# Designing a minibinder for a DUF6455 domain

The target is a DUF6455 domain-containing protein from Rhodospirillales.

Target sequence: MYQMFPSGEAPQSPLMREAMKVHGVDGADVPDGLLRLANARCLKCQDADACFAWLTGKSDAGAYRWFCPNAKLFDGLPKTQKH

Starting binder sequence: PSEEEQRREVLRIIKAHMRGPHRGDSALNDLFPDDDPELHQILDADHENLKILIDLTRRLQAGENPLALLAEFRRSAAAWERRVAAIVAAKLAQ

Predicted structure:
Amino acid sequence: MYQMFPSGEAPQSPLMREAMKVHGVDGADVPDGLLRLANARCLKCQDADACFAWLTGKSDAGAYRWFCPNAKLFDGLPKTQKH
Amino acid sequence: PSEEEQRREVLRIIKAHMRGPHRGDSALNDLFPDDDPELHQILDADHENLKILIDLTRRLQAGENPLALLAEFRRSAAAWERRVAAIVAAKLAQ
Repeated sequence: MYQMFPSGEAPQSPLMREAMKVHGVDGADVPDGLLRLANARCLKCQDADACFAWLTGKSDAGAYRWFCPNAKLFDGLPKTQKH
Repeated sequence: PSEEEQRREVLRIIKAHMRGPHRGDSALNDLFPDDDPELHQILDADHENLKILIDLTRRLQAGENPLALLAEFRRSAAAWERRVAAIVAAKLAQ
């Protein structure tokens, strides 16, 4: 059986990859189906400006709840502690 | 212009670049449809660019010299443009 696409996982949105870092979420800890859903939402997202402001600390830490299509998903995921 | 005005202008330039050709560019969407496994090359280039833009923006907000940061931004943007052009050229050669 080939793995014809070992990288055939959906390509990840750059904003999603950075948002996961800010949320403290390790992609290995997210079920693959939820990760694919979240990535698809980010690729279609129309609030990139608000996301960039949140990623750079221009807005408060909770601001994503007002724009991010994945806000509820991120709020429900376990966080990886960095300390 | 004051240093404050310089910071606002540099931030405006960075944000315009973030919104520009990698977001909503229909020509790239046509060349790399959502199910193309080679789309990752464009998205990886865009991710490296985004990391640089985040870093430059944070340093600007932290008080680093806005003209020096603008010079770094222009070099990074030119490098990204060359990388994307190479990926597009390779795709078109297929």

All structures and outcomes here were computed with a structural model, so they are plausible predictions that no experiment has checked.

## Binder helix 2 and the target's N-terminal stretch

Trial 1 combined p.His40Phe, p.Asp46Ile and p.Gln61Glu, and came out far behind the starting design in the prediction. The original helix 2 residues had only grazed the target: His40 at Pro11, Asp46 at Pro14, and Gln61 at Thr56 and Lys58. The variant could not be placed confidently on the target, so no single edit could be blamed.

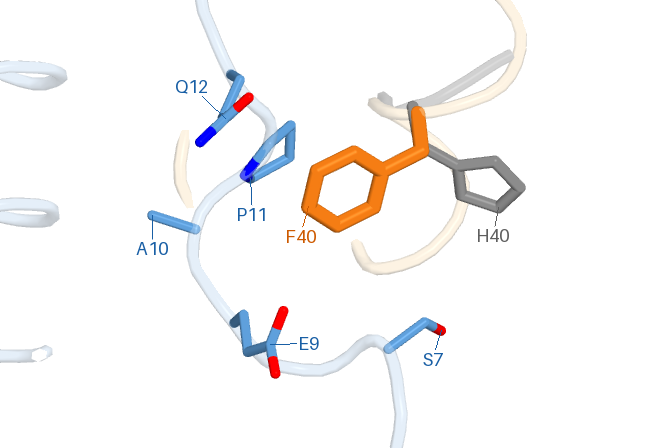
The p.His40Phe edit laid onto the earlier pose near target Glu9, Ala10 and Pro11, with the old side chain gray, the new one orange and target residues blue. Throughout, dashed lines are the polar contacts of just the one model drawn; some don't hold up in repeat predictions, and the text doesn't count them.

Trial 2, p.His47Trp, was predicted to destabilize the complex greatly. Binder His47, in helix 2, had rested against target Pro14, Arg17 and Glu18 and hydrogen-bonded to the latter two. Tryptophan is larger and lacks histidine's hydrogen-bond acceptor, which may have mattered in this design, but the model gave no reliable pose to inspect.

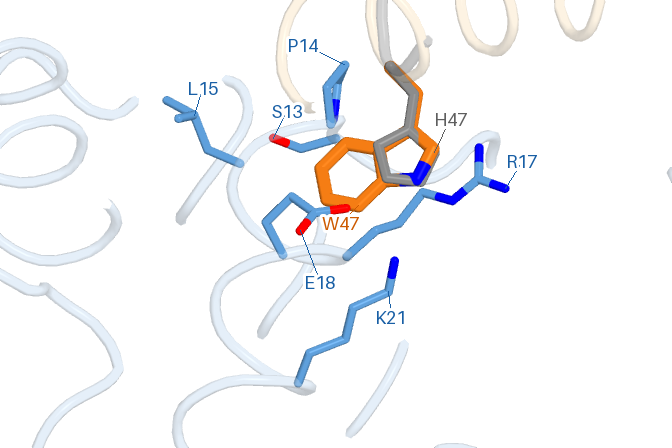
The p.His47Trp edit laid onto the earlier pose beside target Pro14, Arg17 and Glu18.

In trial 3, p.Leu43Phe was predicted to improve binding greatly, and it became the running best. In binder helix 2, leucine had lain against target Pro11 and Gln12, whereas phenylalanine lay against Gln12 alone. A broad, flat ring may cover this loop better, though the contacts themselves did not explain the gain.

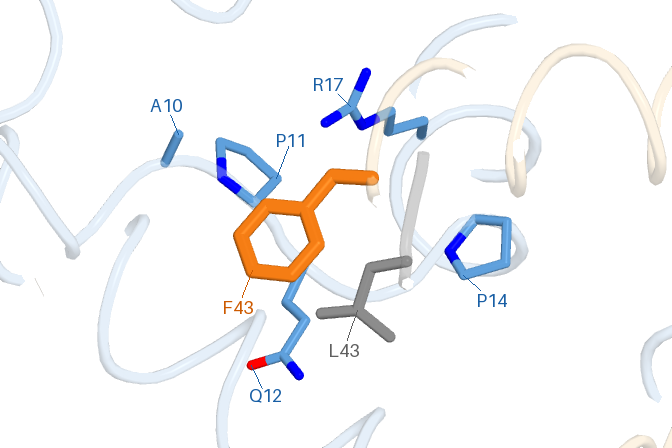
The p.Leu43Phe edit beside target Pro11, Gln12 and Pro14.

## The surface around target Phe52

Trial 4 paired p.Lys15Met with p.Arg74Ile and came out ahead in the prediction, so both were kept. In helix 1, Lys15 had touched target Phe52, and methionine reached Asp49 as well. An uncharged chain plausibly suits the aromatic ring, but a contribution from helix 3 position 74 could not be excluded, although it made no lasting target contact. Binder Asp34, His40 and Phe43 also gained packing on target Ala10, Pro11 and Pro14, respectively.

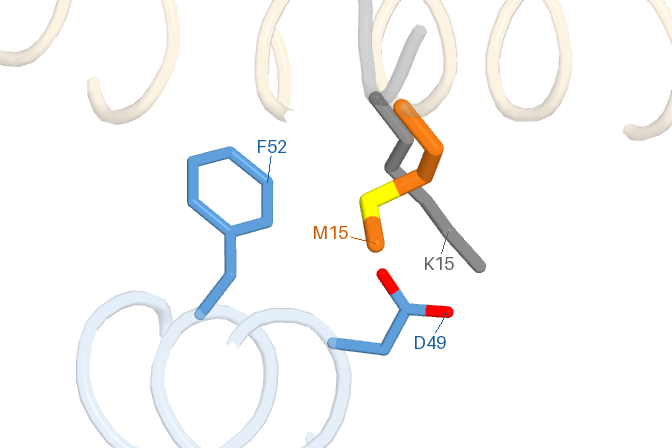
The p.Lys15Met edit beside target Asp49 and Phe52.

With p.Ile54Met, trial 5 was predicted to impair binding severely. Ile54, in binder helix 2, had nestled among target Glu18, Phe52, Leu55 and Thr56, and the variant had no dependable pose. Since both side chains are hydrophobic, shape probably mattered: long, flexible methionine may not fill the space as compact, branched isoleucine does.

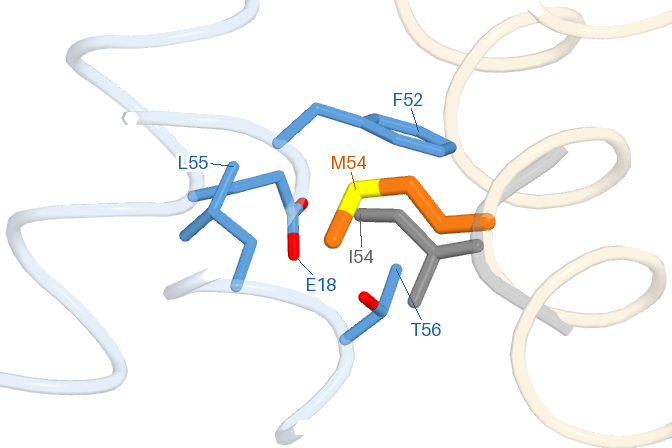
The p.Ile54Met edit laid onto the earlier pose among target Glu18, Phe52, Leu55 and Thr56.

Trial 6 introduced p.Arg8Glu, p.Met18Leu and p.Pro21Met, which together were predicted to stabilize the complex and entered the running best. Of these helix 1 positions, only 18 steadily met the target, where leucine kept methionine's contact with Phe52 but lost Ala48. Binder His22 now settled against target Leu15 and Leu43 and hydrogen-bonded to the Cys45 backbone, while binder Phe43, Lys51 and Gln61 lost contacts with target Pro14, Glu18 and Thr56, respectively. Removing a proline may have let the helix reposition His22, but no edit was tested alone.

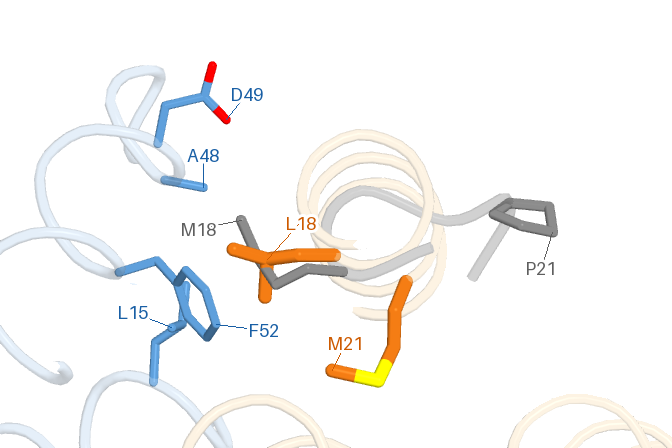
The p.Met18Leu and p.Pro21Met edits with target Leu15, Ala48, Asp49 and Phe52.

Trial 7, comprising p.Asp35Ser, p.His40Tyr and p.Leu50Phe, fell far behind the running best in the prediction. Binder loop residue 35 lost a faint touch on target Ser7. Tyr40 kept target Pro11 but lacked histidine's contact with Ala10 and its hydrogen bond to the Glu9 backbone. Phe50, in helix 2, added target Leu55 to leucine's partners Pro14, Leu15, Glu18 and Phe52. Binder His22, Ser26 and Asp30 lost their polar links to target Cys45, Leu43 and Lys44, respectively, suggesting that the larger rings may have pushed helix 1 out of position.

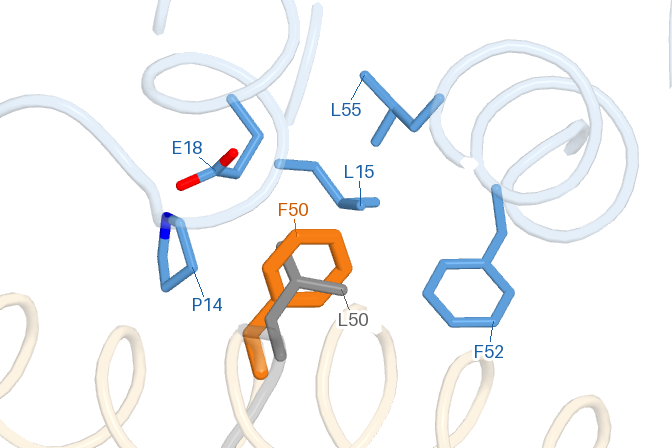
The p.Leu50Phe edit among target Pro14, Leu15, Glu18, Phe52 and Leu55.

Trial 8 made p.Ile14Val and finished about level with the running best in the prediction, so it was not adopted. Both residues leaned on target Phe52 from binder helix 1, suggesting that isoleucine's extra carbon added little.

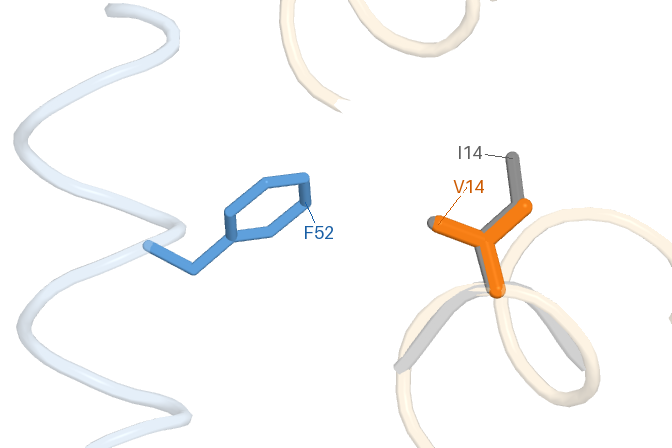
The p.Ile14Val edit beside target Phe52.

## The binder loop and its flanks

For trial 9, p.Asp35His left predicted binding essentially unchanged and was not kept. The loop aspartate had only brushed target Ser7, and histidine found no steady partner, although binder Gln61 gained packing on target Lys58. The charge at position 35 appeared dispensable.

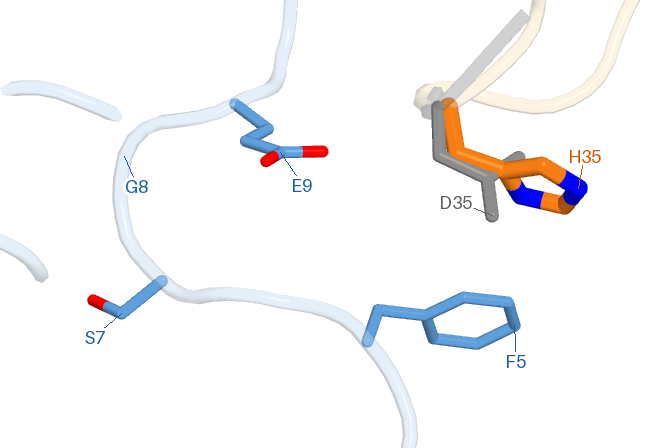
The p.Asp35His edit near target Phe5, Ser7, Gly8 and Glu9.

Trial 10 brought together p.Asp35Asn, p.Leu39Tyr and p.Gln61Pro, and was predicted to destabilize the complex severely. Binder Leu39 had rested on target Pro11, while Asp35 and Gln61 had made only glancing contacts. No trustworthy pose emerged. Given trial 9, the likelier causes were tyrosine's bulk or the proline, which lacks the backbone NH that helix 2 would use for hydrogen bonding.

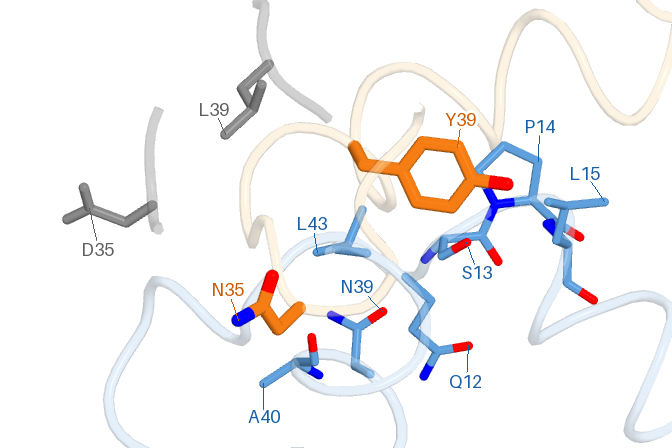
The p.Asp35Asn and p.Leu39Tyr edits laid onto the earlier pose, with target Gln12, Ser13, Pro14 and Leu43.

The edit in trial 11, p.Asn29Val, made little difference to the complex's predicted stability and was set aside. From binder helix 1, valine touched target Leu43 as asparagine had. Binder Asp34 lost its salt bridge to target Arg36 but gained packing on Glu9, and binder Phe43 regained target Pro14. These shifts may have offset each other.

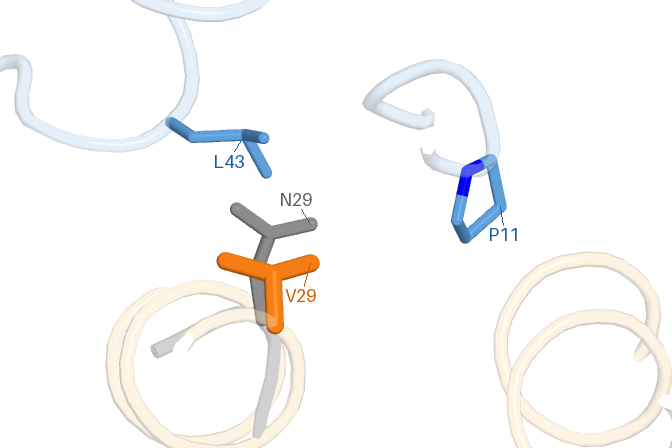
The p.Asn29Val edit near target Pro11 and Leu43.

## Contacts from Asp49 across to Glu18 of the target

Trial 12, p.Met15Val, came out neither ahead nor behind in the prediction, and methionine stayed. Valine still reached target Asp49 and Phe52, and binder His22 gained a hydrogen bond to the target's Cys42 backbone. A long side chain was apparently unnecessary at position 15.

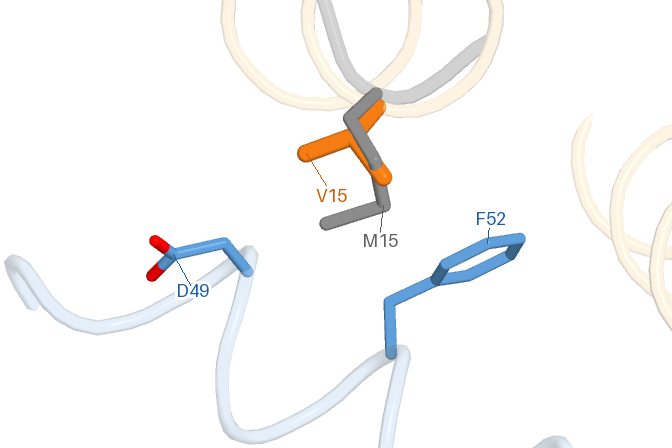
The p.Met15Val edit beside target Asp49 and Phe52.

In trial 13, p.His22Trp was predicted to impair binding greatly. The binder's tryptophan kept histidine's packing on target Leu15, Leu43 and Ala48 and extended it to Cys42 and Cys45, but the hydrogen bond to the Cys45 backbone disappeared. The site therefore seemed to favor a compact ring with a well-placed polar atom over broader hydrophobic coverage.

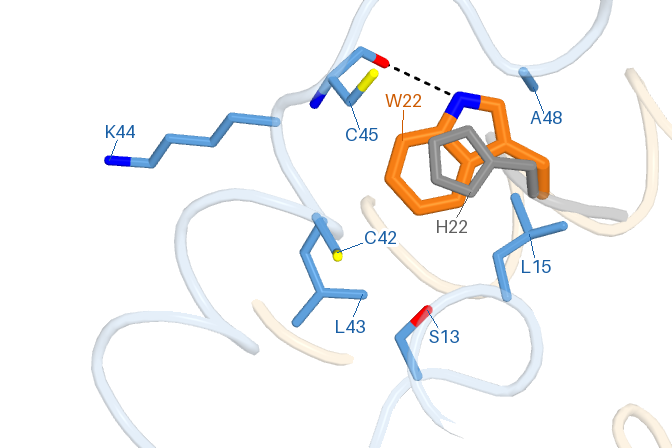
The p.His22Trp edit among target Leu15, Cys42, Leu43, Cys45 and Ala48.

Trial 14 combined p.Met15Ser with p.His47Trp and roughly tied the running best in the prediction, so neither was kept. Binder Ser15 only skimmed target Asp49 and Phe52. Trp47 preserved packing on target Pro14, Arg17 and Glu18 but hydrogen-bonded only to Glu18, and binder Asp34 lost its salt bridge to target Arg36. The contrast with trial 2 suggested that tolerance for tryptophan depended on the rest of the binder, perhaps on the edits adopted in between.

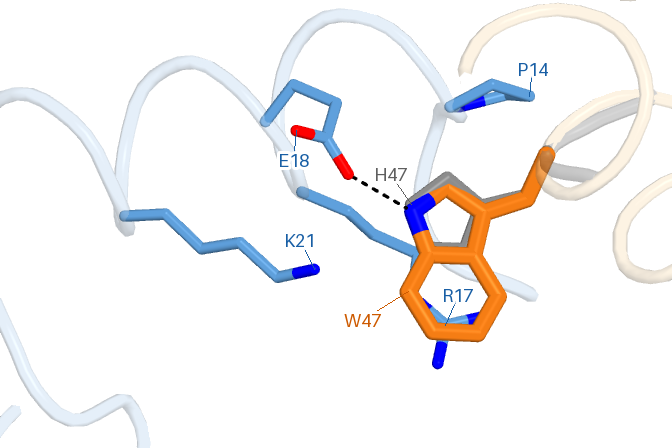
The p.His47Trp edit beside target Pro14, Arg17, Glu18 and Lys21.

## Around target Gln12 and target Leu43

Trial 15 made p.Asp30Gln, p.Phe43Gln and p.Asp44Glu, and came out behind in the prediction. Binder Phe43 had by then been covering target Pro11, Gln12, Ser13 and Leu43, whereas glutamine only grazed Gln12, Ser13, Pro14 and Arg17. Neutral Gln30 gave up helix 1's salt bridge to target Lys44, while Glu44 maintained helix 2's bridge to target Arg17. Losing the ring, the charge or both could have accounted for the decline.

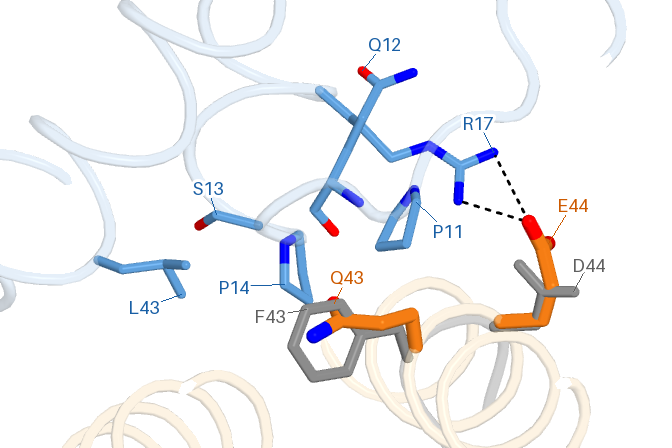
The p.Phe43Gln and p.Asp44Glu edits near target Pro11, Gln12, Ser13, Arg17 and Leu43.

Together, p.Arg19Gln, p.Phe43Asn and p.Asp46Glu in trial 16 were predicted to destabilize the complex. In helix 1, glutamine could not replace Arg19's salt bridge to target Asp49, and Asn43 made only slight contact with target Pro11, Gln12 and Arg17. Binder Glu46 met target Pro14 more fully than aspartate had, apparently without compensating. Again, a salt bridge and the aromatic ring were lost together, leaving their shares uncertain.

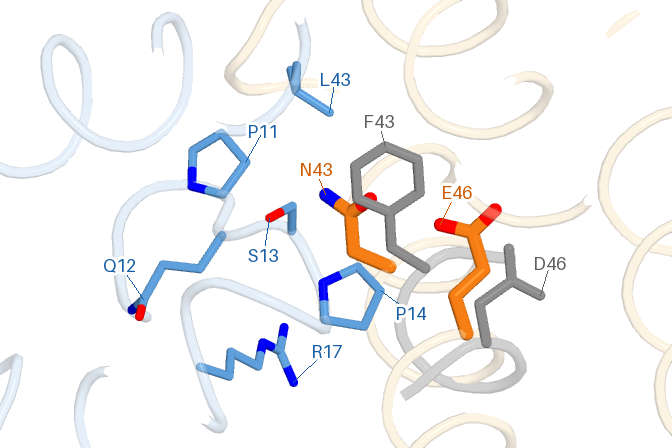
The p.Phe43Asn and p.Asp46Glu edits near target Pro11, Gln12, Pro14 and Arg17.

Trial 17, with p.His22Met, p.Phe43Tyr and p.Asp46Ser, was predicted to impair binding severely. Binder Tyr43 retained phenylalanine's partners, and Ser46 brushed target Pro14 as aspartate had. Met22 kept target Leu15 and reached Pro14, but lost Leu43, Ala48 and the hydrogen bond to Cys45. With trial 13 in mind, position 22 was the likeliest cause, though the other edits may have contributed.

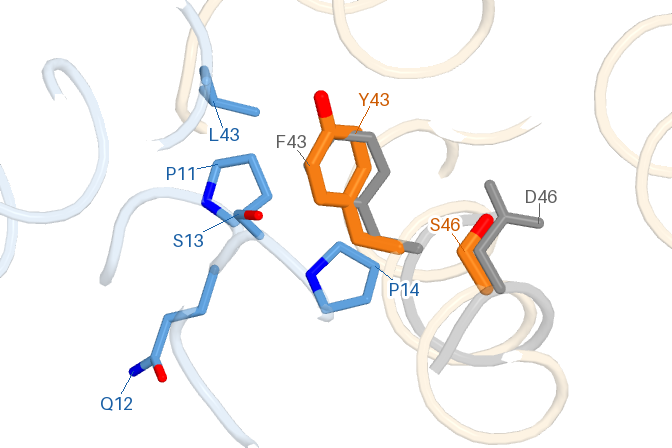
The p.Phe43Tyr and p.Asp46Ser edits near target Pro11, Gln12, Ser13, Pro14 and Leu43.

Trial 18 paired p.Arg19Gln with p.His22Gln and came out behind in the prediction. The salt bridge to target Asp49 was lost again. Binder Gln22 hydrogen-bonded to the target's backbone at Cys42 instead of Cys45 and lacked histidine's packing. New contacts from binder Met21 to target Pro14, and from Ser26 to target Leu43 and Lys44, seemingly did not make up for these losses.

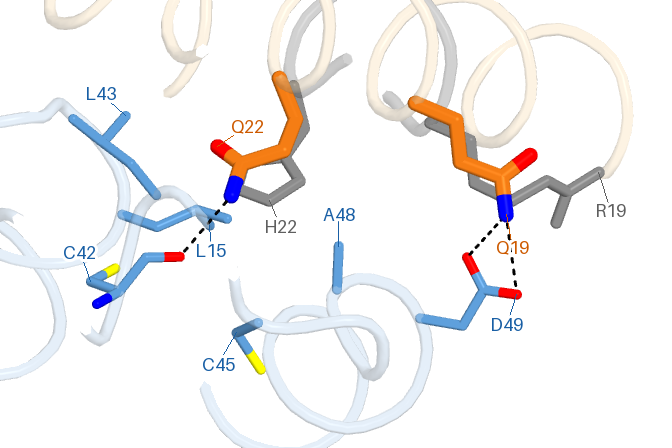
The p.His22Gln and p.Arg19Gln edits near target Cys42, Cys45, Ala48 and Asp49.

In trial 19, p.Ser26Leu left predicted binding about the same and was not adopted. This helix 1 position traded a hydrogen bond to the backbone of target Leu43 for packing on that residue. Binder His22 picked up a hydrogen bond to that backbone, while Asp30 lost its bridge to target Lys44, so gains and losses may have balanced.

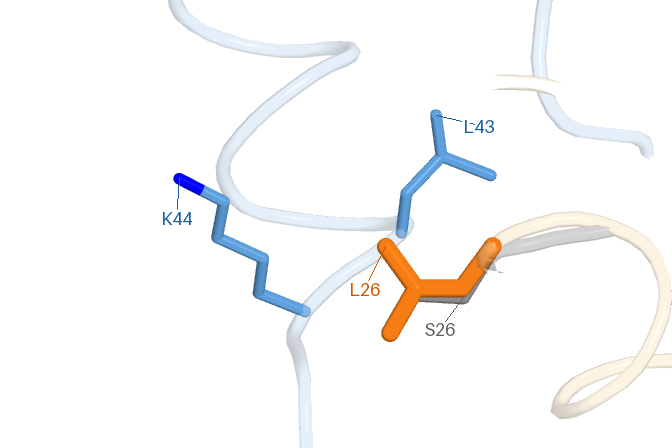
The p.Ser26Leu edit beside target Leu43 and Lys44.

## What this target wants from a binder

The overall best was the design from trial 6, carrying p.Arg8Glu, p.Lys15Met, p.Met18Leu, p.Pro21Met, p.Leu43Phe and p.Arg74Ile. It came out far ahead of the start in the prediction, with a confidently modelled interface.

Final binder sequence: PSEEEQREEVLRIIMAHLRGMHRGDSALNDLFPDDDPELHQIFDADHENLKILIDLTRRLQAGENPLALLAEFIRSAAAWERRVAAIVAAKLAQ

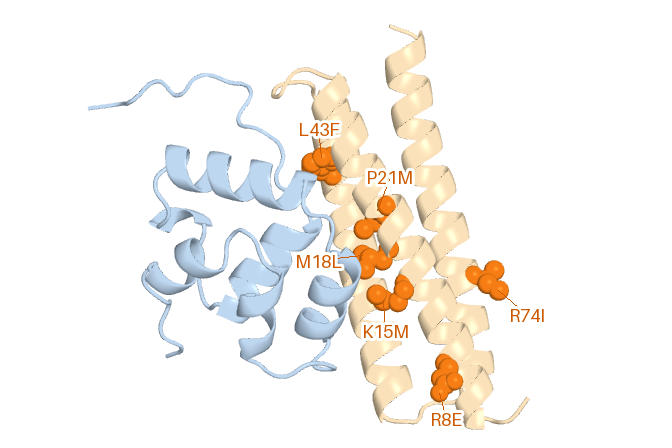
The final complex, with the target pale blue, the binder pale orange and side chains that differ from the start as orange spheres.

The predictions favored a largely hydrophobic cover over target Phe52, supplied by binder Ile14, Met15, Leu18, Leu50, Leu53, Ile54 and Thr57. Valine served equally well at 14 or 15, but 54 favored branched isoleucine over methionine. Over the target's Pro11 to Ser13 loop, phenylalanine at binder position 43 gave the clearest gain from a single edit, and variants with polar amides there fell behind.

The predictions also favored histidines that both packed and hydrogen-bonded: binder His22 at the target's Cys45 backbone, His40 at its Glu9 backbone, and His47 at its Arg17 and Glu18. The evidence was strongest at 22, indirect at 40 and dependent on context at 47. Binder Arg19, Asp30 and Asp44 supplied opposite charges for target Asp49, Lys44 and Arg17, respectively, although none was tested alone. Binder positions 26, 29 and 35 tolerated single substitutions without benefit.

The predictions argued most directly against tryptophan at binder position 22 and methionine at 54. From combined edits, they also counselled caution over large aromatics at 39, 40 or 50, proline within helix 2, and removal of Arg19's charge. Overall, they favored side chains that fitted closely and preserved backbone hydrogen bonds over those that merely touched more of the target.